Fitting an antibody to a mixed surface of nuclear transport factor 2

This site on nuclear transport factor 2 posed two chemical demands at once. Its aromatic and aliphatic side chains offered nonpolar surface to bury, but among them lay charged residues and loop backbone that would need partners in exchange for lost water. The binder was an antibody Fv. Every structure and outcome described here was computed, with no affinity measurement behind it.

Target sequence: MTDEQVKDVGKAFIQHYYQTFDTGSRESVAALYEPSVGRMDFNGAKTAVGVAEITERLRSYTFTTINHTVSTIDIQQTYDNGILIVVTGMLRADNDQPMQFTETFLLKGANNSWFVVNNFFRLVFHG

Starting Fv: VH: QITLKESGPTLVKPTQTLTLTCTFSGFSLNSFLFIASWIRQPPGKALEWLASILNDGDKYYNPSLKSRLTVTKDTSKNQVVLTMTNMDPVDTATYYCARLSGLYLKYWGQGTLVTVSS VL: DIQMTQSPSSLSTSVGDRVTITCRASQDIRNYLAWYQQKPGKAPKLLIYDATSLQSGVASRFSGSGSGTDFTFTISSLQPEDVATYFCQQSFKLPPTFGQGTKLEIK

The two are predicted to dock like this:
């Protein structure tokens, strides 16, 4: 893939990921992860591995409304034809004030789709 | 409605370890944006931040007190626990737990006065 | 650590007067500043966040302004129930730090 094609895929994936997160079900978000080896880290908590653990983690979150506003997206192709994405943005849940976050995604292609194989999420608790 | 309540001893002798518990009601410690903090206020003095904890992950400590502080979370009891070692009379203060909204302390417990004396 | 210096340390004024309290940070904290009210024997109550934003449920007579290092808290018309100590707090860097407070009384 060209650099331009990689960036287009990454941007579209991030738009879809946060739309799914903000308006879809917890199960719909977990389905964006590779089912057996997908990894989710949340603020330094124990890594959730595979769709079952990722689903359980997402179901454990208590919010009624959530919104991700993306500020920056950085995208690179990896040596093994994956897509590495780093996002910064603002996150708002329920009646809480927004907080800055950063999130990292490693995507791999399979069956004409892209799946998350690695994810790091961090609230920016300080400057 | 979200409420927080501090519990623990009100009198501690010098060198002893203080353990304080913050119990949350109306809010789950499994919240996506859960951040809790411990703050103290010596009588007539400014507030001082002690520690913060985010879910089961990141923990942050006041660098001046870091060697004496431990913060943990017990999700099954909906509690956050502060441990402070080697207590001294200068540590006499009202101890508060609080929950953040954004970067600021929106929800506070009533506080518990801890007196450190012989 | 970022030092927060409030002025004045105490203030006595009349019901209906405009009250102004200032807070100065020892370095640029952008807009990462909050104002709290604390009544005797009670926990602080958040009034203003992000330097200028009024917390939900807080009376509109309270306001905040400023950015960078110099911040101002204002009560447009003092009410009897506003007798309290007021603190600023920065959340730009760890550790978050508080001003020493301004004790507000009614003449």
């Amino acid at each position: 893939m060209t650099d331009e094609q990689v960036k287009d895929v990454g941007k579209a994936f991030i738009q879809h990921y946060y739309q799914t997160f903000d308006t879809g079900s917890r199960e719909s978000v977990a389905a964006l992860y590779e089912p057996s080896v997908g990894r989710m880290d949340f603020n330094g908590a124990k890594t959730a591995v595979g769709v079952a653990e990722i689903t359980e983690r997402l179901r454990s979150y208590t919010f009624t409304t959530i919104n991700h506003t993306v500020s920056t997206i950085d995208i690179q192709q990896t040596y093994d034809n994956g897509i590495l994405i780093v996002v910064t943005g603002m996150l708002r849940a329920d009646n809480d004030q927004p907080m800055q976050f950063t999130e990292t995604f490693l995507l791999k292609g399979a069956n004409n789709s892209w799946f998350v194989v690695n994810n790091f999420f961090r609230l920016v608790f300080h400057g | 409605q979200i409420t927080l309540k501090e519990s623990g001893p009100t009198l501690v002798k010098p060198t002893q370890t203080l353990t304080l518990t913050c119990t949350f009601s109306g809010f789950s410690l499994n919240s996506f944006l859960f951040i809790a903090s411990w703050i103290r206020q010596p009588p007539g003095k400014a507030l001082e931040w002690l520690a913060s904890i985010l879910n089961d992950g990141d923990k942050y400590y006041n660098p001046s007190l870091k060697s004496r502080l431990t913060v943990t979370k017990d999700t099954s009891k909906n509690q956050v626990v502060l441990t402070m070692t080697n207590m001294d009379p200068v540590d006499t203060a009202t101890y508060y737990c609080a929950r953040l909204s954004g970067l600021y302390l929106k929800y506070w417990g009533q506080g518990t006065l801890v007196t450190v004396s012989s | 650590d970022i030092q927060m210096t409030q002025s004045p340390s105490s203030l006595s004024t009349s019901v209906g007067d405009r009250v102004t309290i200032t807070c100065r940070a020892s370095q640029d904290i952008r807009n990462y500043l909050a104002w709290y009210q604390q009544k005797p024997g009670k926990a602080p109550k958040l009034l203003i966040y992000d330097a200028t934003s009024l917390q939900s449920g807080v009376a509109s007579r309270f306001s905040g302004s400023g950015s960078g290092t110099d911040f101002t808290f204002t009560i447009s018309s003092l009410q009897p129930e506003d007798v309290a100590t007021y603190f600023c707090q920065q959340s730009f860097k760890l550790p978050p730090t508080f001003g020493q407070g301004t004790k507000l009384e009614i003449k």

Numbering ran sequentially along each chain and followed no antibody scheme. In the starting model, heavy CDR1 met a hydrophobic cluster around target F42 and F63, while both antibody chains gathered around target F125. Each step mutated the best design so far, called the baseline, and was compared with it.

The first step was heavy S31H, at a CDR1 serine whose backbone hydrogen-bonded to target T62. The mutation was predicted to stabilize the complex and entered the baseline. Histidine kept that bond and added one to target D94, probably because its longer polar side chain reached a partner that serine could not.

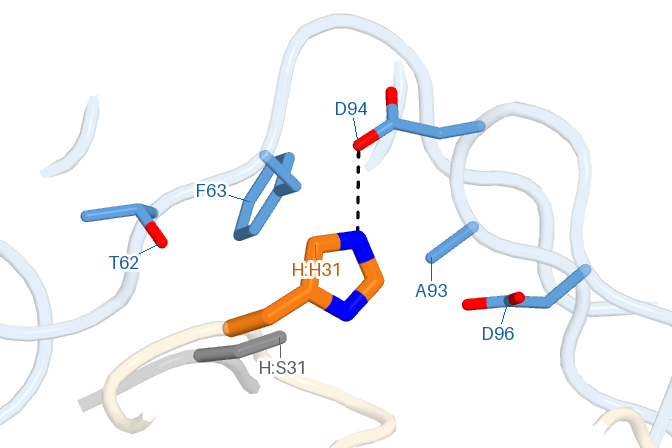
Heavy S31H, with the old side chain gray, the new one orange, and target residues including T62 and D94 blue. In every panel, a dashed line is a polar contact in that particular model; the text follows the consensus of the predictions, so the two can differ.

Next door, heavy N30W replaced an asparagine that paired with target T62, backbone to backbone. Predicted stability was essentially unchanged, and the baseline stood. Tryptophan preserved the bond and also lay against target S60, suggesting that this position contributed mainly through its backbone.

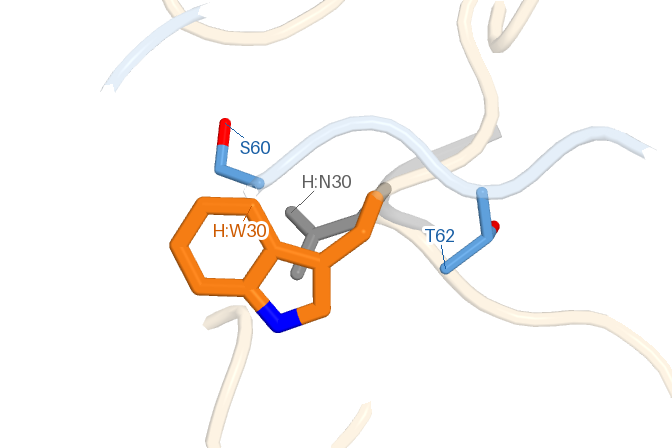
Heavy N30W beside target S60 and T62.

The following step combined heavy D58H, heavy G102V and light Y32S. The aspartate had touched target N43 and formed a salt bridge with target R122, the glycine had grazed target Q97 to M99, and the tyrosine had rested on target G127. The set was predicted to destabilize the complex severely and was dropped. No reliable binding geometry emerged. Loss of the charge pair or crowding by valine was plausible, but neither could be singled out.

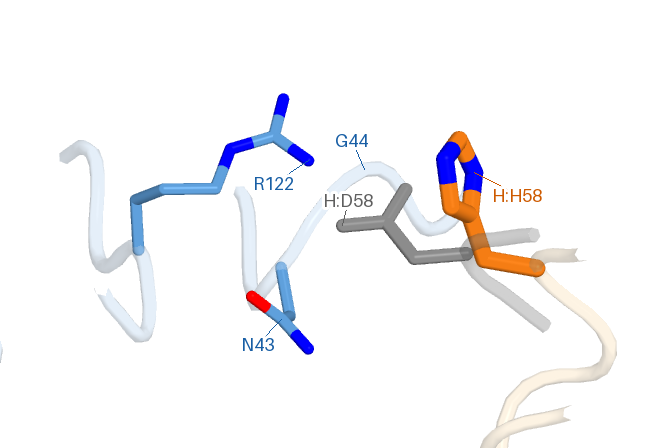
Heavy D58H with target N43, G44 and R122.

Heavy F32W enlarged a ring seated among target F21, F42, Y61, F63, I66, L91 and F121. Strong destabilization was predicted, so phenylalanine stayed. The mutant could not be placed on the target with confidence; the pocket was probably too tight for an indole.

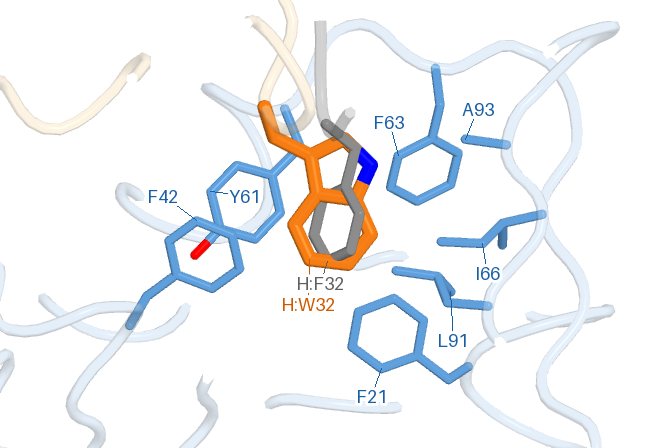
Heavy F32W among target F21, F42, Y61, F63, I66 and L91.

Heavy D58E and S101N lengthened two polar residues, the first contacting target N43 and R122, the second bonding to the backbone of target Q97. Together they were predicted to destabilize the complex greatly, and neither was kept. Glutamate retained the salt bridge but left target N43. Asparagine retained its bond and pressed against target D96 and Q97, while light Y49 lost its hydrogen bond to the latter. The extra length may have disturbed a closely spaced polar network.

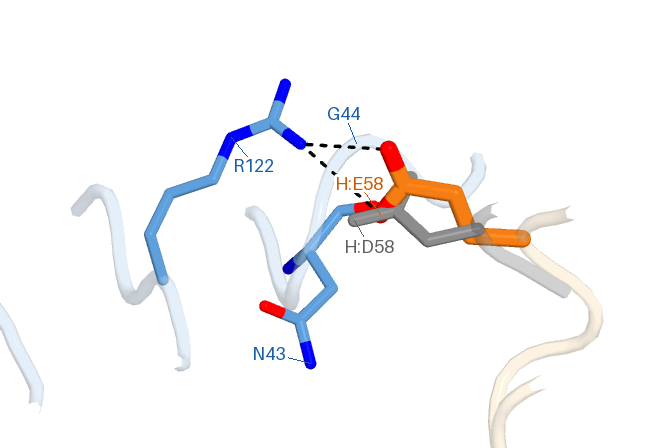
Heavy D58E near target N43, G44 and R122.

Heavy D56W was paired with light F92T. The aspartate had lain against target F42 and A45, and the phenylalanine had met target G127 through packing and a backbone hydrogen bond. This pair was predicted to destabilize the complex and was set aside. Tryptophan spread over target F42, N43, Y61 and L123, but threonine scarcely reached the target, and light Y32 and S91 also released target G127. The new aromatic contacts apparently did not repay the losses.

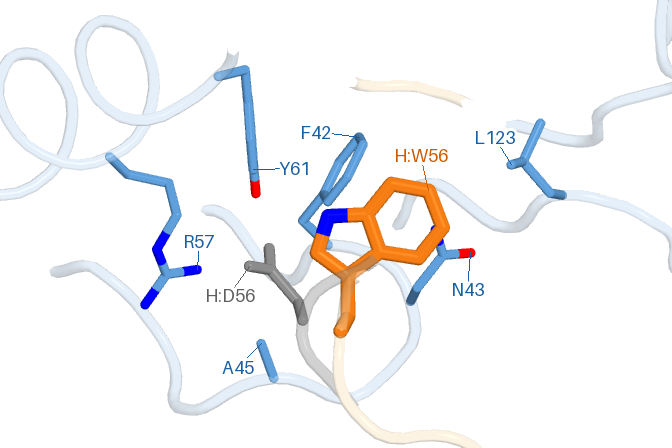
Heavy D56W with target F42, N43, A45, Y61 and L123.

Heavy D56Y then altered the same aspartate, alongside heavy L33M at a leucine touching target L91, R92, A93 and L123. The prediction was a less stable complex, leaving the baseline in place. Methionine traded target L123 for M99, while tyrosine added target R57 and Y61 and a hydrogen bond to target S60. Heavy D58 lost its contact with target N43, and light S91 its bond to target G127. Both losses had also accompanied tryptophan, hinting that a ring at heavy 56 shifted the Fv.

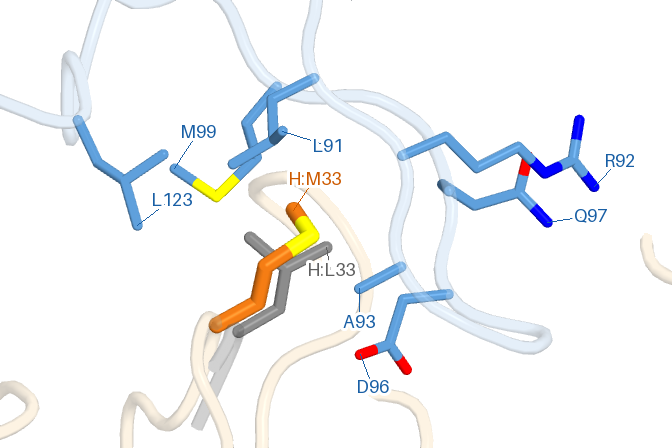
Heavy L33M with target L91, R92, A93, M99 and L123.

Heavy F32I and D56E changed the phenylalanine in the hydrophobic pocket and the aspartate beside target F42 and A45. The combination was predicted to stabilize the complex, and both mutations were carried forward. Isoleucine still touched target F21, F42, Y61, F63 and I66, though no longer L91 or F121. Glutamate made no lasting contact, and heavy N55 moved from target F42 to bond with the backbone of target N43. A smaller hydrophobe may have sat more easily in the pocket, although its effect was not isolated.

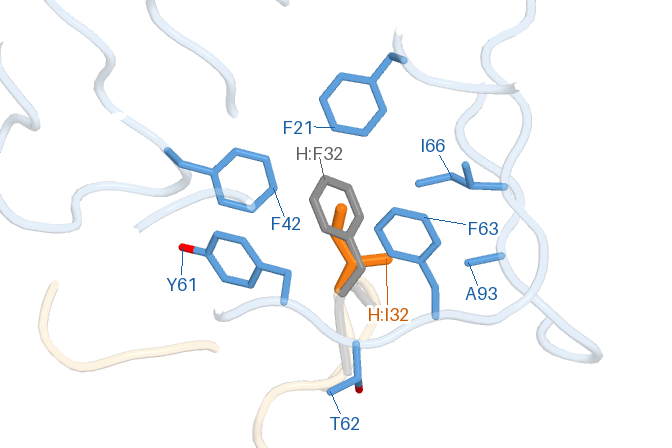
Heavy F32I among target F21, F42, Y61, F63 and I66.

Heavy N55V, the reversion heavy E56D and light L94M came next. The asparagine had bonded to target N43, the glutamate had lacked a steady partner, and the leucine had touched target F125 and H126. Predicted to stabilize the complex, this trio became the baseline. Valine met target Y61, and the restored aspartate contacted target F42, N43, A45 and Y61, hydrogen-bonding to the last. Methionine kept the partners of leucine. A better fit of heavy CDR2 around target Y61 was a reasonable explanation, but credit belonged to the group.

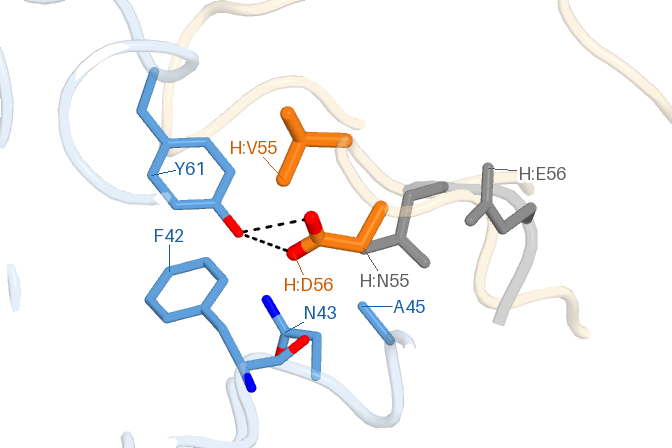
Heavy N55V and E56D near target F42, N43, A45 and Y61, with the old binder laid onto the new pose.

Heavy V55F put a ring in place of the valine touching target Y61. It was predicted to destabilize the complex, and valine remained. Phenylalanine reached both target S60 and Y61, but heavy L33 lost target R92 and M99, and heavy S52 lost target F125. Despite some new contacts nearby, accommodating the ring seemed to cost useful packing elsewhere.

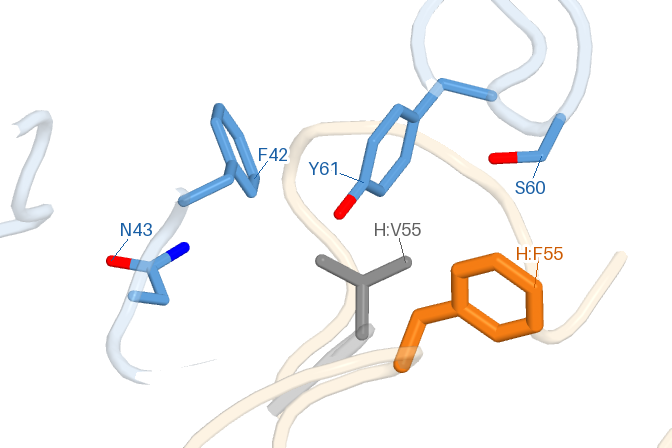
Heavy V55F with target F42, N43, S60 and Y61.

Light F92T was then tried alone, removing the ring that lay on target G127. Predicted stability hardly moved, and the mutation was not adopted. Threonine only brushed target H126 and G127, so the original contacts appeared dispensable. This cast suspicion on heavy D56W in the earlier pairing, although the baseline had since changed.

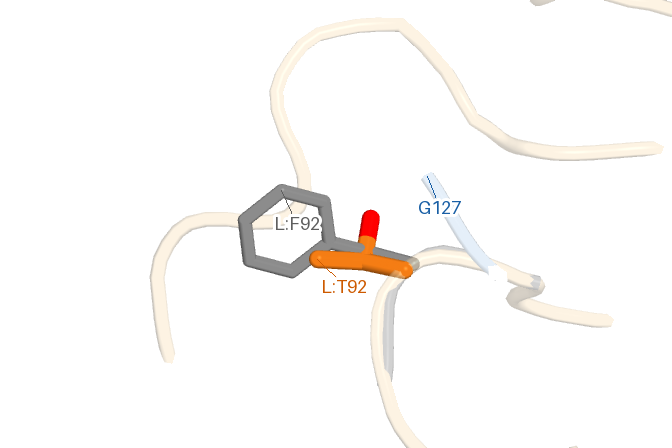
Light F92T beside target G127.

Heavy Y60V and L100I altered two side chains that both packed against target F125. A large predicted destabilization ruled the pair out. Valine had no consistent contact with the target, and isoleucine barely reached the ring. Although light CDR3 gained contacts at target H126 and G127, opening the enclosure around target F125 probably outweighed them.

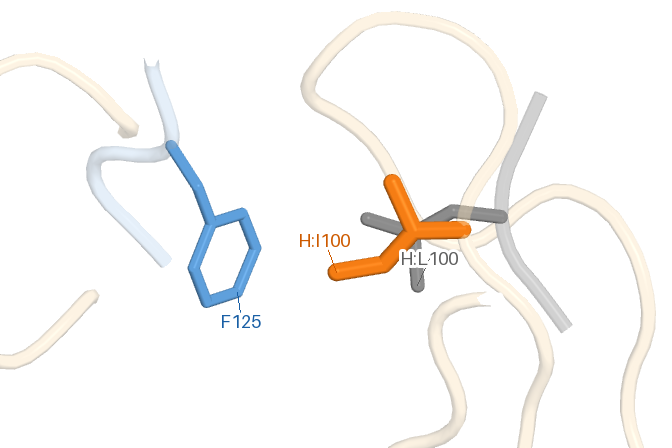
Heavy L100I beside target F125.

Another step joined heavy Y60W, heavy S101H and light S91Q. The tyrosine had touched target F125, and the serines had bonded to the backbones of target Q97 and G127, respectively. These mutations were predicted to destabilize the complex and were discarded. Tryptophan still met target F125, histidine kept its bond while leaning on target D96 and Q97, and glutamine bonded to the backbone of target F125. Heavy L33 and S52 lost the same contacts as with heavy V55F, again suggesting displacement by added bulk.

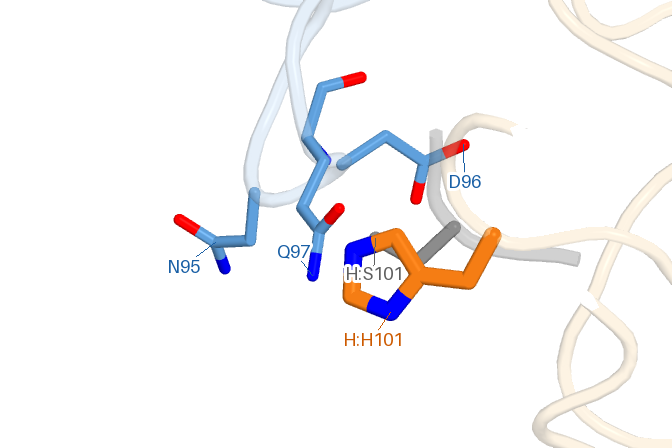
Heavy S101H with target N95, D96 and Q97.

Heavy G102D introduced a charge where glycine had only skimmed target Q97, P98 and M99. The complex was predicted to be much less stable, so glycine was retained. Aspartate gained no firm contact, heavy S101 and light Y49 lost their hydrogen bonds to target Q97, and heavy L103 left target M99. The loop probably needed the small size or backbone freedom of glycine, consistent with the earlier set containing valine there.

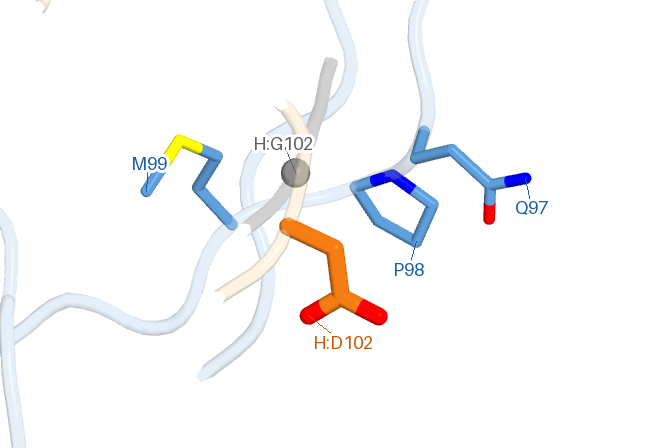
Heavy G102D with target Q97, P98 and M99.

Heavy L33M was revisited by itself, with the leucine now touching target L91, R92, A93, M99 and L123. It was predicted neither to stabilize nor to destabilize the complex appreciably, and leucine stayed. Methionine kept all those partners except target L123. Either hydrophobe appeared to serve, making heavy D56Y the likelier liability in their joint step, albeit on an older baseline.

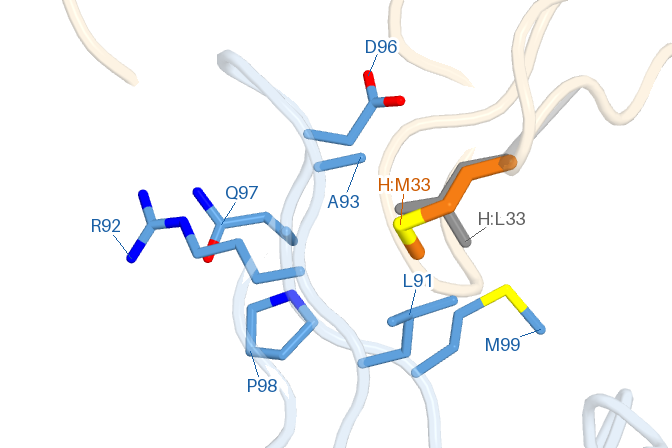
Heavy L33M with target L91, R92, A93 and M99.

The best design overall carried heavy S31H, F32I and N55V with light L94M. Its interface was modelled with confidence, and its complex was predicted to be far more stable than the starting one.

Final Fv: VH: QITLKESGPTLVKPTQTLTLTCTFSGFSLNHILFIASWIRQPPGKALEWLASILVDGDKYYNPSLKSRLTVTKDTSKNQVVLTMTNMDPVDTATYYCARLSGLYLKYWGQGTLVTVSS VL: DIQMTQSPSSLSTSVGDRVTITCRASQDIRNYLAWYQQKPGKAPKLLIYDATSLQSGVASRFSGSGSGTDFTFTISSLQPEDVATYFCQQSFKMPPTFGQGTKLEIK

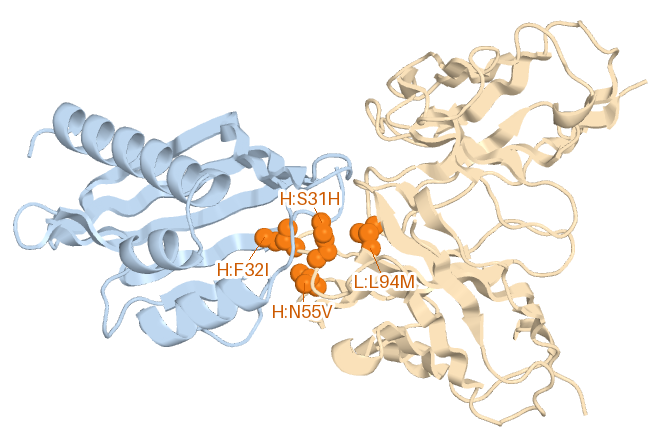
The final complex, with the target pale blue, the binder pale orange, and side chains that differ from the start as orange spheres.

The predictions favored a binder built around two hydrophobic regions. At one, isoleucine at heavy 32 occupied the target's aromatic pocket, flanked by leucine or methionine at heavy 33, histidine at heavy 31 reaching target D94, and backbone bonds to target T62. At the other, heavy Y60 and L100 enclosed target F125 with heavy I35, heavy L103 and light M94. Around these regions the models preferred short residues: heavy V55 and D56 against target Y61, heavy D58 opposite target R122, and heavy S101 and G102 beside target Q97.

The predictions disfavored tryptophan at heavy 32, phenylalanine at heavy 55 and aspartate at heavy 102. On the less direct evidence of combined mutations, they also argued against rings at heavy 56, larger residues at heavy 58 and 101, and thinner packing around target F125. Extra contacts from a bulkier side chain were seldom predicted to help when existing ones were lost in exchange.